The target is an ApaG domain: MQILSALFVESFEFRQVEGPATRIDLNGVYFSRAVGSFPTALEPHLIVLIRCGADESGSAALEVVFQREGEEIARNRQPVMIEPGKFGYQLVKGELEFTTPGTVEAHCRLANESADPLIVPLTVLPPVEVV

The starting antibody Fv, numbered sequentially along each chain, is: VH: QVQLQQSGPRLVRPSQTLSLTCAISGDSISGPSALWSWIRQSPSRGLEWLGRTFYNSKWLDDYAVSVKSRITVNPDTSRNQFTLQLNSVTPEDTALYYCARDLSDDTNWSDALGYWGQGTLVTVSS VL: QSALTQPASVSGSPGQSITISCTGTSSEVVNLKYASWYQQHPDKAPKVLLYEVSIRPSGVSSRFSGSKSGNTASLTISGLQAEDQADYHCSSLTKSIKVVFGGGTKLTVL

Folding the sequences together gives this model.
Amino acid sequence: MQILSALFVESFEFRQVEGPATRIDLNGVYFSRAVGSFPTALEPHLIVLIRCGADESGSAALEVVFQREGEEIARNRQPVMIEPGKFGYQLVKGELEFTTPGTVEAHCRLANESADPLIVPLTVLPPVEVV
Amino acid sequence: QVQLQQSGPRLVRPSQTLSLTCAISGDSISGPSALWSWIRQSPSRGLEWLGRTFYNSKWLDDYAVSVKSRITVNPDTSRNQFTLQLNSVTPEDTALYYCARDLSDDTNWSDALGYWGQGTLVTVSS
Amino acid sequence: QSALTQPASVSGSPGQSITISCTGTSSEVVNLKYASWYQQHPDKAPKVLLYEVSIRPSGVSSRFSGSKSGNTASLTISGLQAEDQADYHCSSLTKSIKVVFGGGTKLTVL
Repeated sequence: MQILSALFVESFEFRQVEGPATRIDLNGVYFSRAVGSFPTALEPHLIVLIRCGADESGSAALEVVFQREGEEIARNRQPVMIEPGKFGYQLVKGELEFTTPGTVEAHCRLANESADPLIVPLTVLPPVEVV
Repeated sequence: QVQLQQSGPRLVRPSQTLSLTCAISGDSISGPSALWSWIRQSPSRGLEWLGRTFYNSKWLDDYAVSVKSRITVNPDTSRNQFTLQLNSVTPEDTALYYCARDLSDDTNWSDALGYWGQGTLVTVSS
Repeated sequence: QSALTQPASVSGSPGQSITISCTGTSSEVVNLKYASWYQQHPDKAPKVLLYEVSIRPSGVSSRFSGSKSGNTASLTISGLQAEDQADYHCSSLTKSIKVVFGGGTKLTVL
């Protein structure tokens, strides 16, 4: 099984299309966000797309380790089951605390696989100055 | 404060279906990040994980290869319980059966079995 | 018997430290990164002591510690006490996240 992509999004929706199929609409893909004050707590949503080969079991553990300056600050771990030969989405919610502005990295891996993690940044910025 | 209470028959005849129930209190069976397992223990096999059920957008199940053709684990959300069915039992299915819940919080599943039922000794014999 | 091998028995005296090993028989089958340890007293259900090699759940004494080297996980009990006399089981995950247990280790406190 393989992680194909991971994105922070503001929202997502399932949309029915013709036939027995659905689509997922991803809204507000972002890599940075300004906040009003510090300290702050954020619950960002990460959508992880995973591929399962036709000859694979389809069962894996998705692990997302949130790191700041190389230090783990949060972790999300969940089982995933994807039909062999298909793709699946997994929603991961972060529970992150920031005392200062800076970048957190989401290190996404299938914990039972040897592949290097997919790394997705989120930069938390101070309040936007009014010009 | 999660508690698991088991019930079911203690004697089953060969070729019949073994059926056990695990009632849950202090938690919801459809709660986030919860996996509900059956395990058995015998002198010859030790501890043996049989399978699990859990809710992730729908009910999913995952079974040990050794019993996959014979096992069903069913959630019952209206009664806040889950059941084990093991078809076509033989004397080798004689064991102490446990239900269990993983250690987890809202978003972080742990594969460790943190909450266990009291155990039910099931004997398979004529 | 299983993909995880434990010694059948170990013994120690009160106050000593003892270590119980759990070795994966095939690294392609079992990943000890997710090793867990359970204590089981006679006629009781297992109780989790450690998960993810070394993490103690709330309420577990700091006398229990875990480590991993290669394809072997270890449970160490320091300051051995009479109530530590029990069976100890290791577990981990297969590549398809199925749970497997070791054969168990009987600890005798002399």

Every structure and binding outcome here is a computed prediction, not a measurement.

The first trial is heavy-chain N108D, at a CDR-H3 asparagine that hydrogen-bonds to the backbone of target R77. If you make this swap, predicted binding goes down. No reliable pose emerges, but aspartate lacks the amide's hydrogen-bond donor, which may be what that backbone needs. The starting design remains the best design so far.

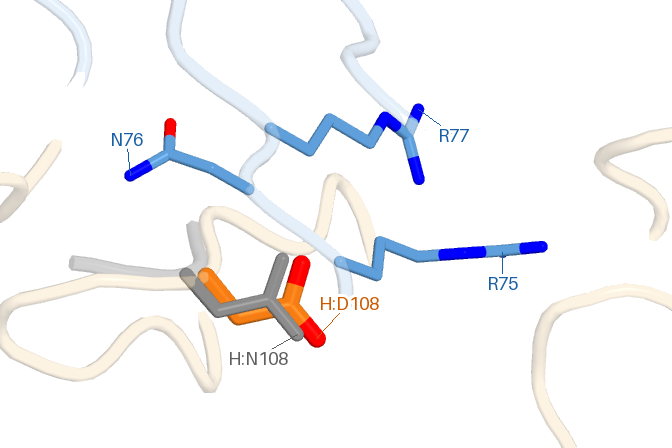
Heavy-chain N108D beside target R75, N76 and R77, with the old side chain gray, the new one orange and target residues blue. In every panel, a dashed line is a polar contact in that particular model; the text counts only contacts that most of the models share.

Heavy-chain F54I replaces a CDR-H2 ring that rests on target P79 and M81. The swap greatly weakens predicted binding and leaves the pose uncertain. Isoleucine is still hydrophobic, but its branched shape probably cannot cover this patch as a flat ring does.

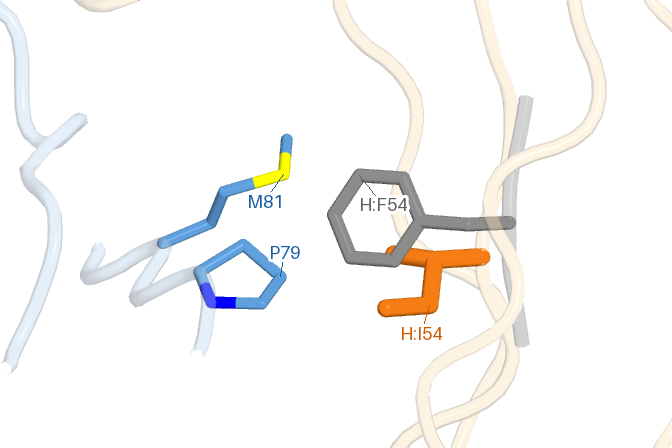
Heavy-chain F54I with target P79 and M81.

Heavy-chain N108F returns to the asparagine bonded to the target R77 backbone. If it is applied, binding is expected to fall. The model cannot place this variant with confidence; the likely cost is added bulk with no side-chain hydrogen bond in return.

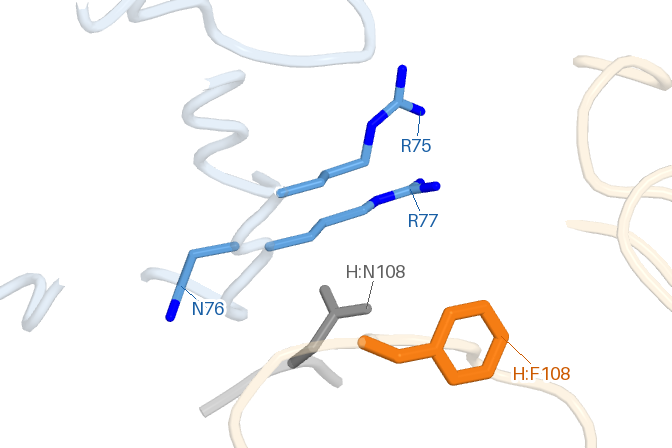
Heavy-chain N108F near target R75, N76 and R77.

The next trial combines heavy-chain L35D and N108S with light-chain K33L. The original residues respectively touch target P79, bond to the target R77 backbone and form a salt bridge with target E63. In the predictions, the set appears to compromise binding severely. No dependable pose results. Both a charge against proline and a lost salt bridge could hurt, but the swaps cannot be judged separately.

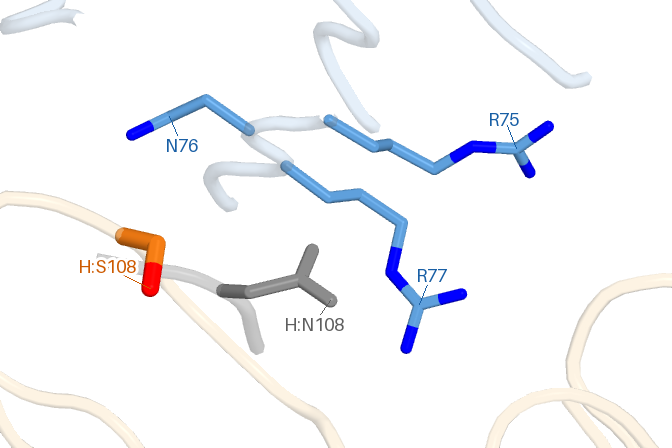
Heavy-chain N108S with target R75, N76 and R77.

Heavy-chain W109S changes a CDR-H3 tryptophan that lies against target A61, R77, Q78 and P79 and pairs backbone to backbone with R77. Make this swap and predicted binding drops sharply. The pose is unresolved, presumably because serine leaves most of that broad surface uncovered.

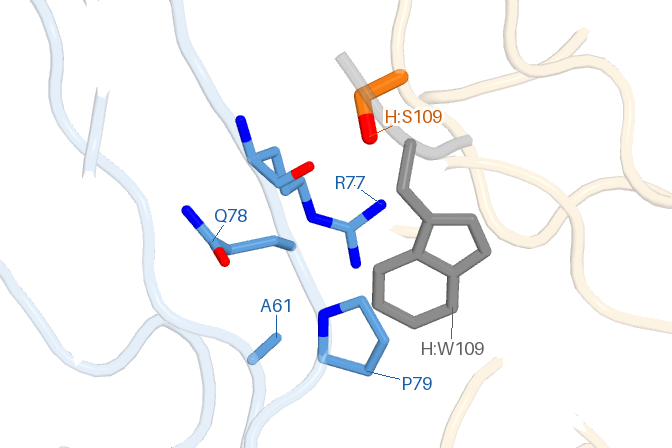
Heavy-chain W109S laid onto the earlier pose, with target A61, R77, Q78 and P79.

Heavy-chain N56Y alters a CDR-H2 residue that only grazes target P79 and Q90. It weakens modelled binding by a wide margin, with no clear placement on the target. A light contact need not mean spare room, and tyrosine may simply be too large here.

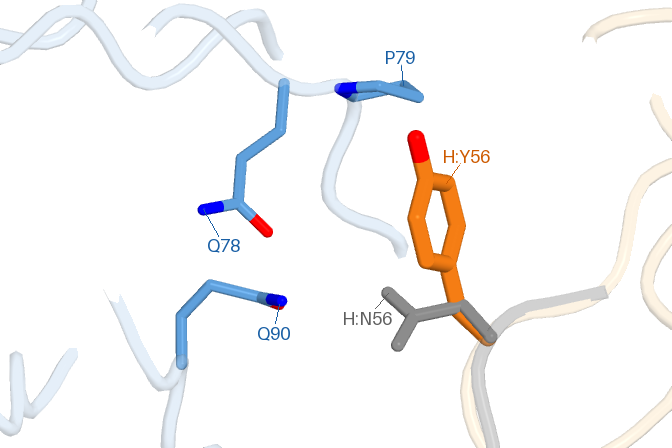
Heavy-chain N56Y overlaid on the earlier pose, near target Q78, P79 and Q90.

Heavy-chain T107I comes with light-chain Y34N and S96T. The threonine contacts target E95 and bonds through its backbone to target N76. The tyrosine lies against target R77 and A111, bonding to the A111 backbone, while the serine brushes target S57, S59 and N112. If all three swaps are applied, binding is predicted to fall steeply. Losing the tyrosine's contacts is a plausible cause, but there is no trustworthy pose and no swap is isolated.

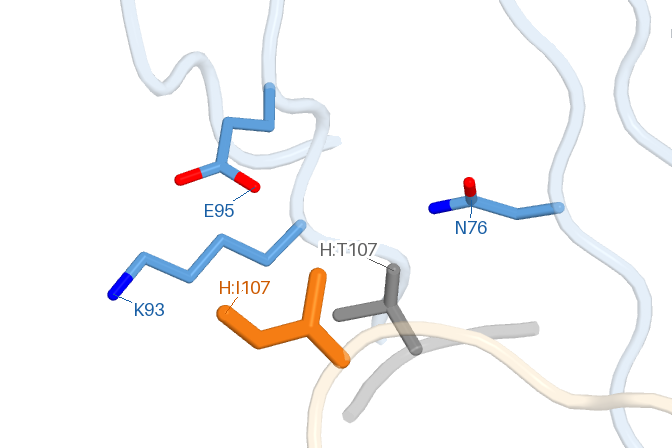
Heavy-chain T107I with target N76, K93 and E95.

Light-chain S96Y changes only that CDR-L3 serine at the fringe of target S57, S59 and N112. As computed, it appears to compromise binding badly. The complex is poorly defined, so crowding by the large ring is only an inference.

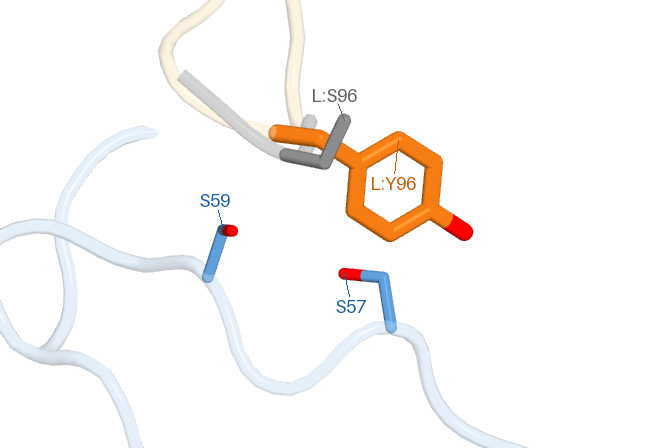
Light-chain S96Y beside target S57 and S59.

Another trial joins heavy-chain L60M and D111Y with light-chain Y34N. The leucine touches target M81, the aspartate forms a salt bridge with target R77, and the tyrosine contacts target R77 and A111. If you make these swaps, predicted binding goes far down. No firm pose is found. Changing two of the arginine's partners at once may be responsible, though the methionine cannot be cleared.

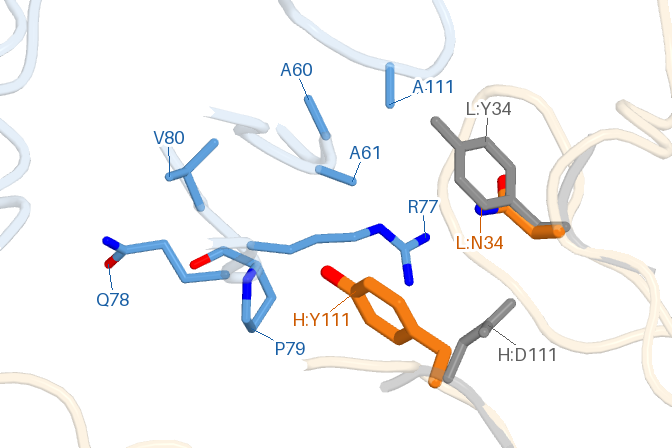
Heavy-chain D111Y and light-chain Y34N laid onto the earlier pose, with target residues including R77 and A111.

Heavy-chain D61V replaces a CDR-H2 aspartate in marginal contact with target M81. It strongly weakens predicted binding and yields no convincing pose. So faint a contact does not explain the loss; an effect on the antibody's own loop shape is possible.

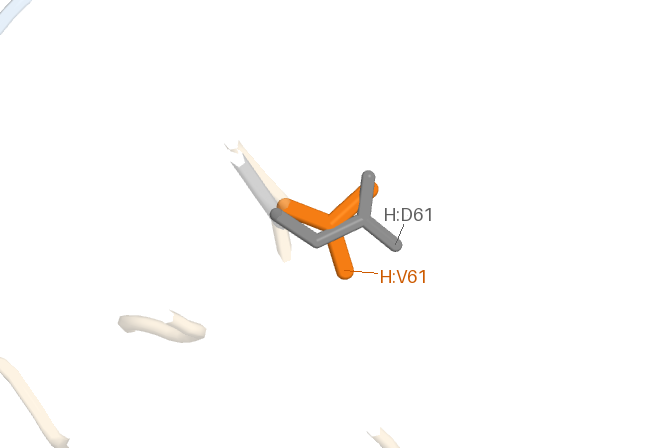
Heavy-chain D61V, with no target residue close enough to draw.

Heavy-chain L35I, N108V and W109L together alter the leucine on target P79, the asparagine bonded to target R77 and the tryptophan spanning target A61 and R77 to P79. With these applied, binding is expected to drop heavily. The pose is indeterminate. The result fits a need for the tryptophan's broad ring, without singling it out.

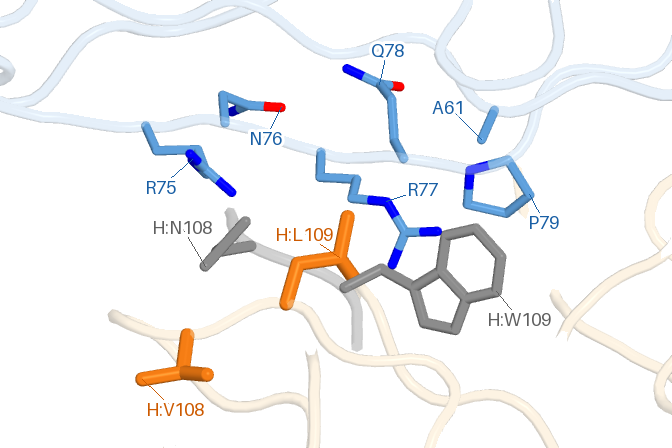
Heavy-chain W109L and N108V overlaid on the earlier pose, with target A61 and R75 through P79.

Heavy-chain T107G, still made on the starting design, removes the side chain touching target E95 from a residue whose backbone bonds to target N76. In the model, it appears to boost binding. The backbone bond stays and the E95 contact goes. Glycine may let CDR-H3 settle against the target strand more easily than a branched residue can. This variant becomes the best design so far.

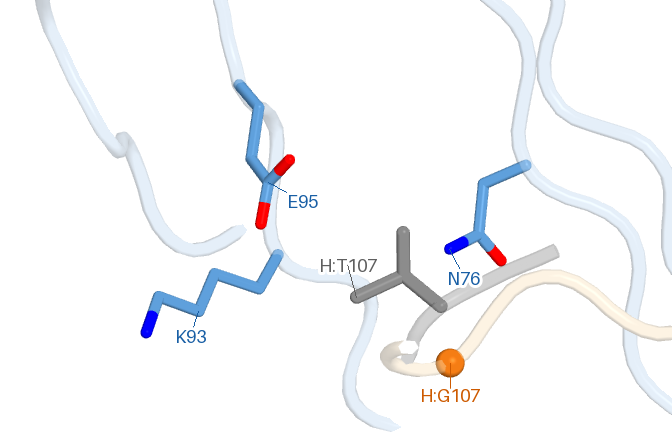
Heavy-chain T107G with target N76, K93 and E95.

On that background, heavy-chain N108Y replaces an asparagine that now touches target N76 as well as bonding to the target R77 backbone. If you make this swap alone, predicted binding plunges, and it is not kept. No secure pose emerges. In these surroundings the ring may have no good way to make up for the lost amide bond.

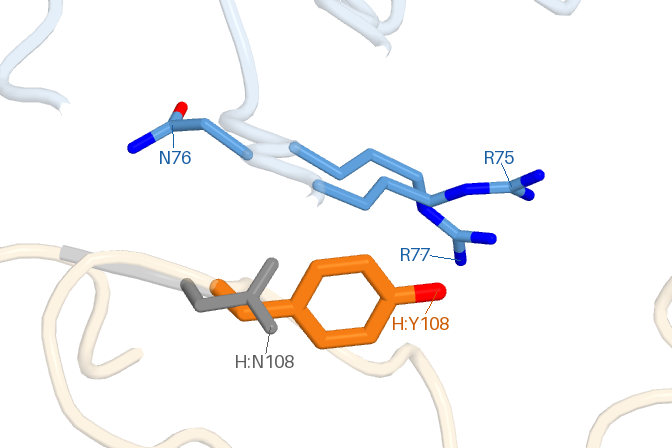
Heavy-chain N108Y near target R75, N76 and R77.

Heavy-chain W109D changes the tryptophan lying along target R77, Q78 and P79. It severely weakens computed binding, leaving the placement in doubt. Although an acid might seem suited to the nearby arginine, this result and the serine variant both suggest that the position needs a large packing surface.

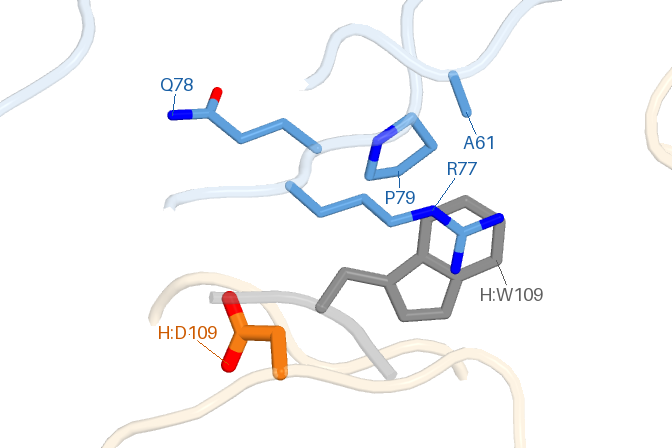
Heavy-chain W109D laid onto the earlier pose, with target A61, R77, Q78 and P79.

Light-chain S96D replaces the serine that now skims target S57 and S59. If it is applied, binding is predicted to go up. Aspartate touches the same pair just as lightly, and light-chain E52 loses its salt bridge to target R75, so the contacts do not explain the gain. The swap joins heavy-chain T107G in the best design so far.

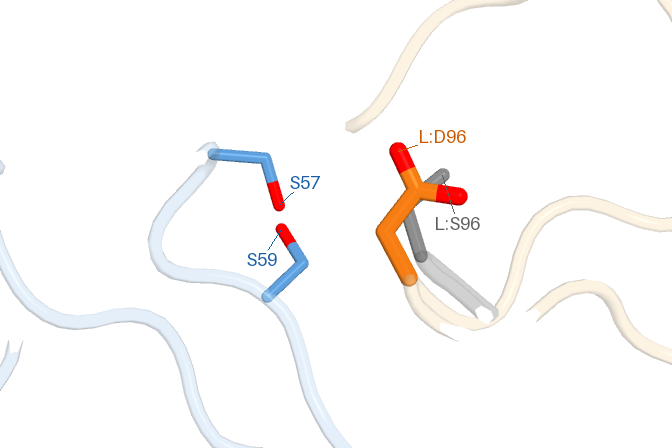
Light-chain S96D beside target S57 and S59.

Heavy-chain S33L enlarges a CDR-H1 serine that just reaches target Q78. By the predictions, it appears to compromise binding and is set aside. Leucine makes only glancing contact with target Q78 and P79, while heavy-chain G107 loses a backbone hydrogen bond to target Q78. The extra bulk may nudge CDR-H3 out of position.

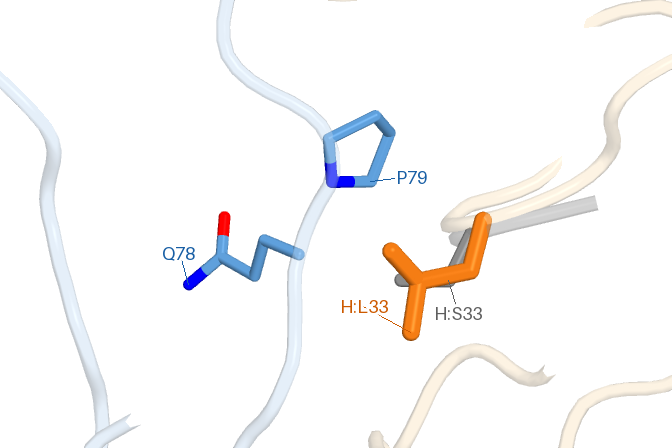
Heavy-chain S33L with target Q78 and P79.

Heavy-chain D102E, N108Y and D111G change CDR-H3 together. The first position has no stable target contact, the second bonds to the target R77 backbone, and the third forms a salt bridge with that arginine. If you make all three swaps, predicted binding goes up, and they are carried forward.

Heavy-chain Y108 now hydrogen-bonds to target E63 and R77 and lies along target R75, N76 and R77, while heavy-chain E102 and G111 make no lasting target contact. Heavy-chain G107 gains a backbone-to-backbone bond with target R77. Against that, light-chain Y34 stops packing against target A111, and light-chain K33 sits near the like charge of target R77. Since N108Y alone fared badly, glycine may supply the room or flexibility the ring needs. That remains an inference, because heavy-chain D102E and light-chain S96D also distinguish the two variants.

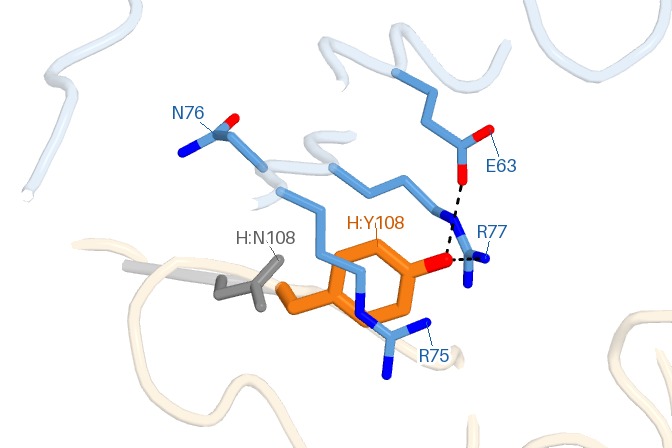
Heavy-chain N108Y with target E63, R75, N76 and R77.

The best design overall carries heavy-chain D102E, T107G, N108Y and D111G with light-chain S96D. It is predicted to bind far better than the start, and its interface is modelled with confidence.

Its sequence is: VH: QVQLQQSGPRLVRPSQTLSLTCAISGDSISGPSALWSWIRQSPSRGLEWLGRTFYNSKWLDDYAVSVKSRITVNPDTSRNQFTLQLNSVTPEDTALYYCARELSDDGYWSGALGYWGQGTLVTVSS VL: QSALTQPASVSGSPGQSITISCTGTSSEVVNLKYASWYQQHPDKAPKVLLYEVSIRPSGVSSRFSGSKSGNTASLTISGLQAEDQADYHCSSLTKDIKVVFGGGTKLTVL

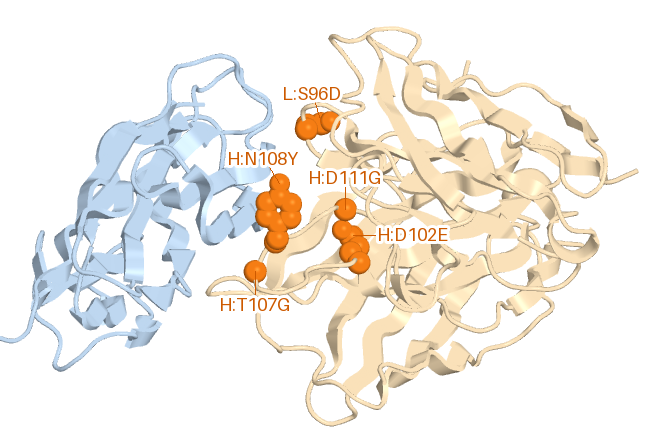
The final complex, with the target pale blue, the binder pale orange and side chains that differ from the start as orange spheres.

The predictions favor a binder that follows the target strand from R75 to M81. Heavy-chain G107 and W109 pair with the backbone of target R77, and the tryptophan covers target A61 and R77 to P79. Target P79 and M81 suit a hydrophobic cover: an aromatic ring at heavy-chain 54, supported by heavy-chain L35 and L60 and light-chain I97. Polar contacts surround this core, with light-chain E52 paired to target R77, light-chain K33 to target E63 and heavy-chain N56 to target Q90. Light-chain Y34 adds a ring against the arginine.

They also favor glycine at heavy-chain 107 and aspartate at light-chain 96. At heavy-chain 108, asparagine beats every single swap tried, and tyrosine is favored only in the design that also has heavy-chain E102 and G111, so those three are best kept together. The predictions argue against shrinking heavy-chain F54 or W109, putting valine at heavy-chain 61, or adding bulky side chains at the lightly touching heavy-chain positions 33 and 56 and light-chain position 96.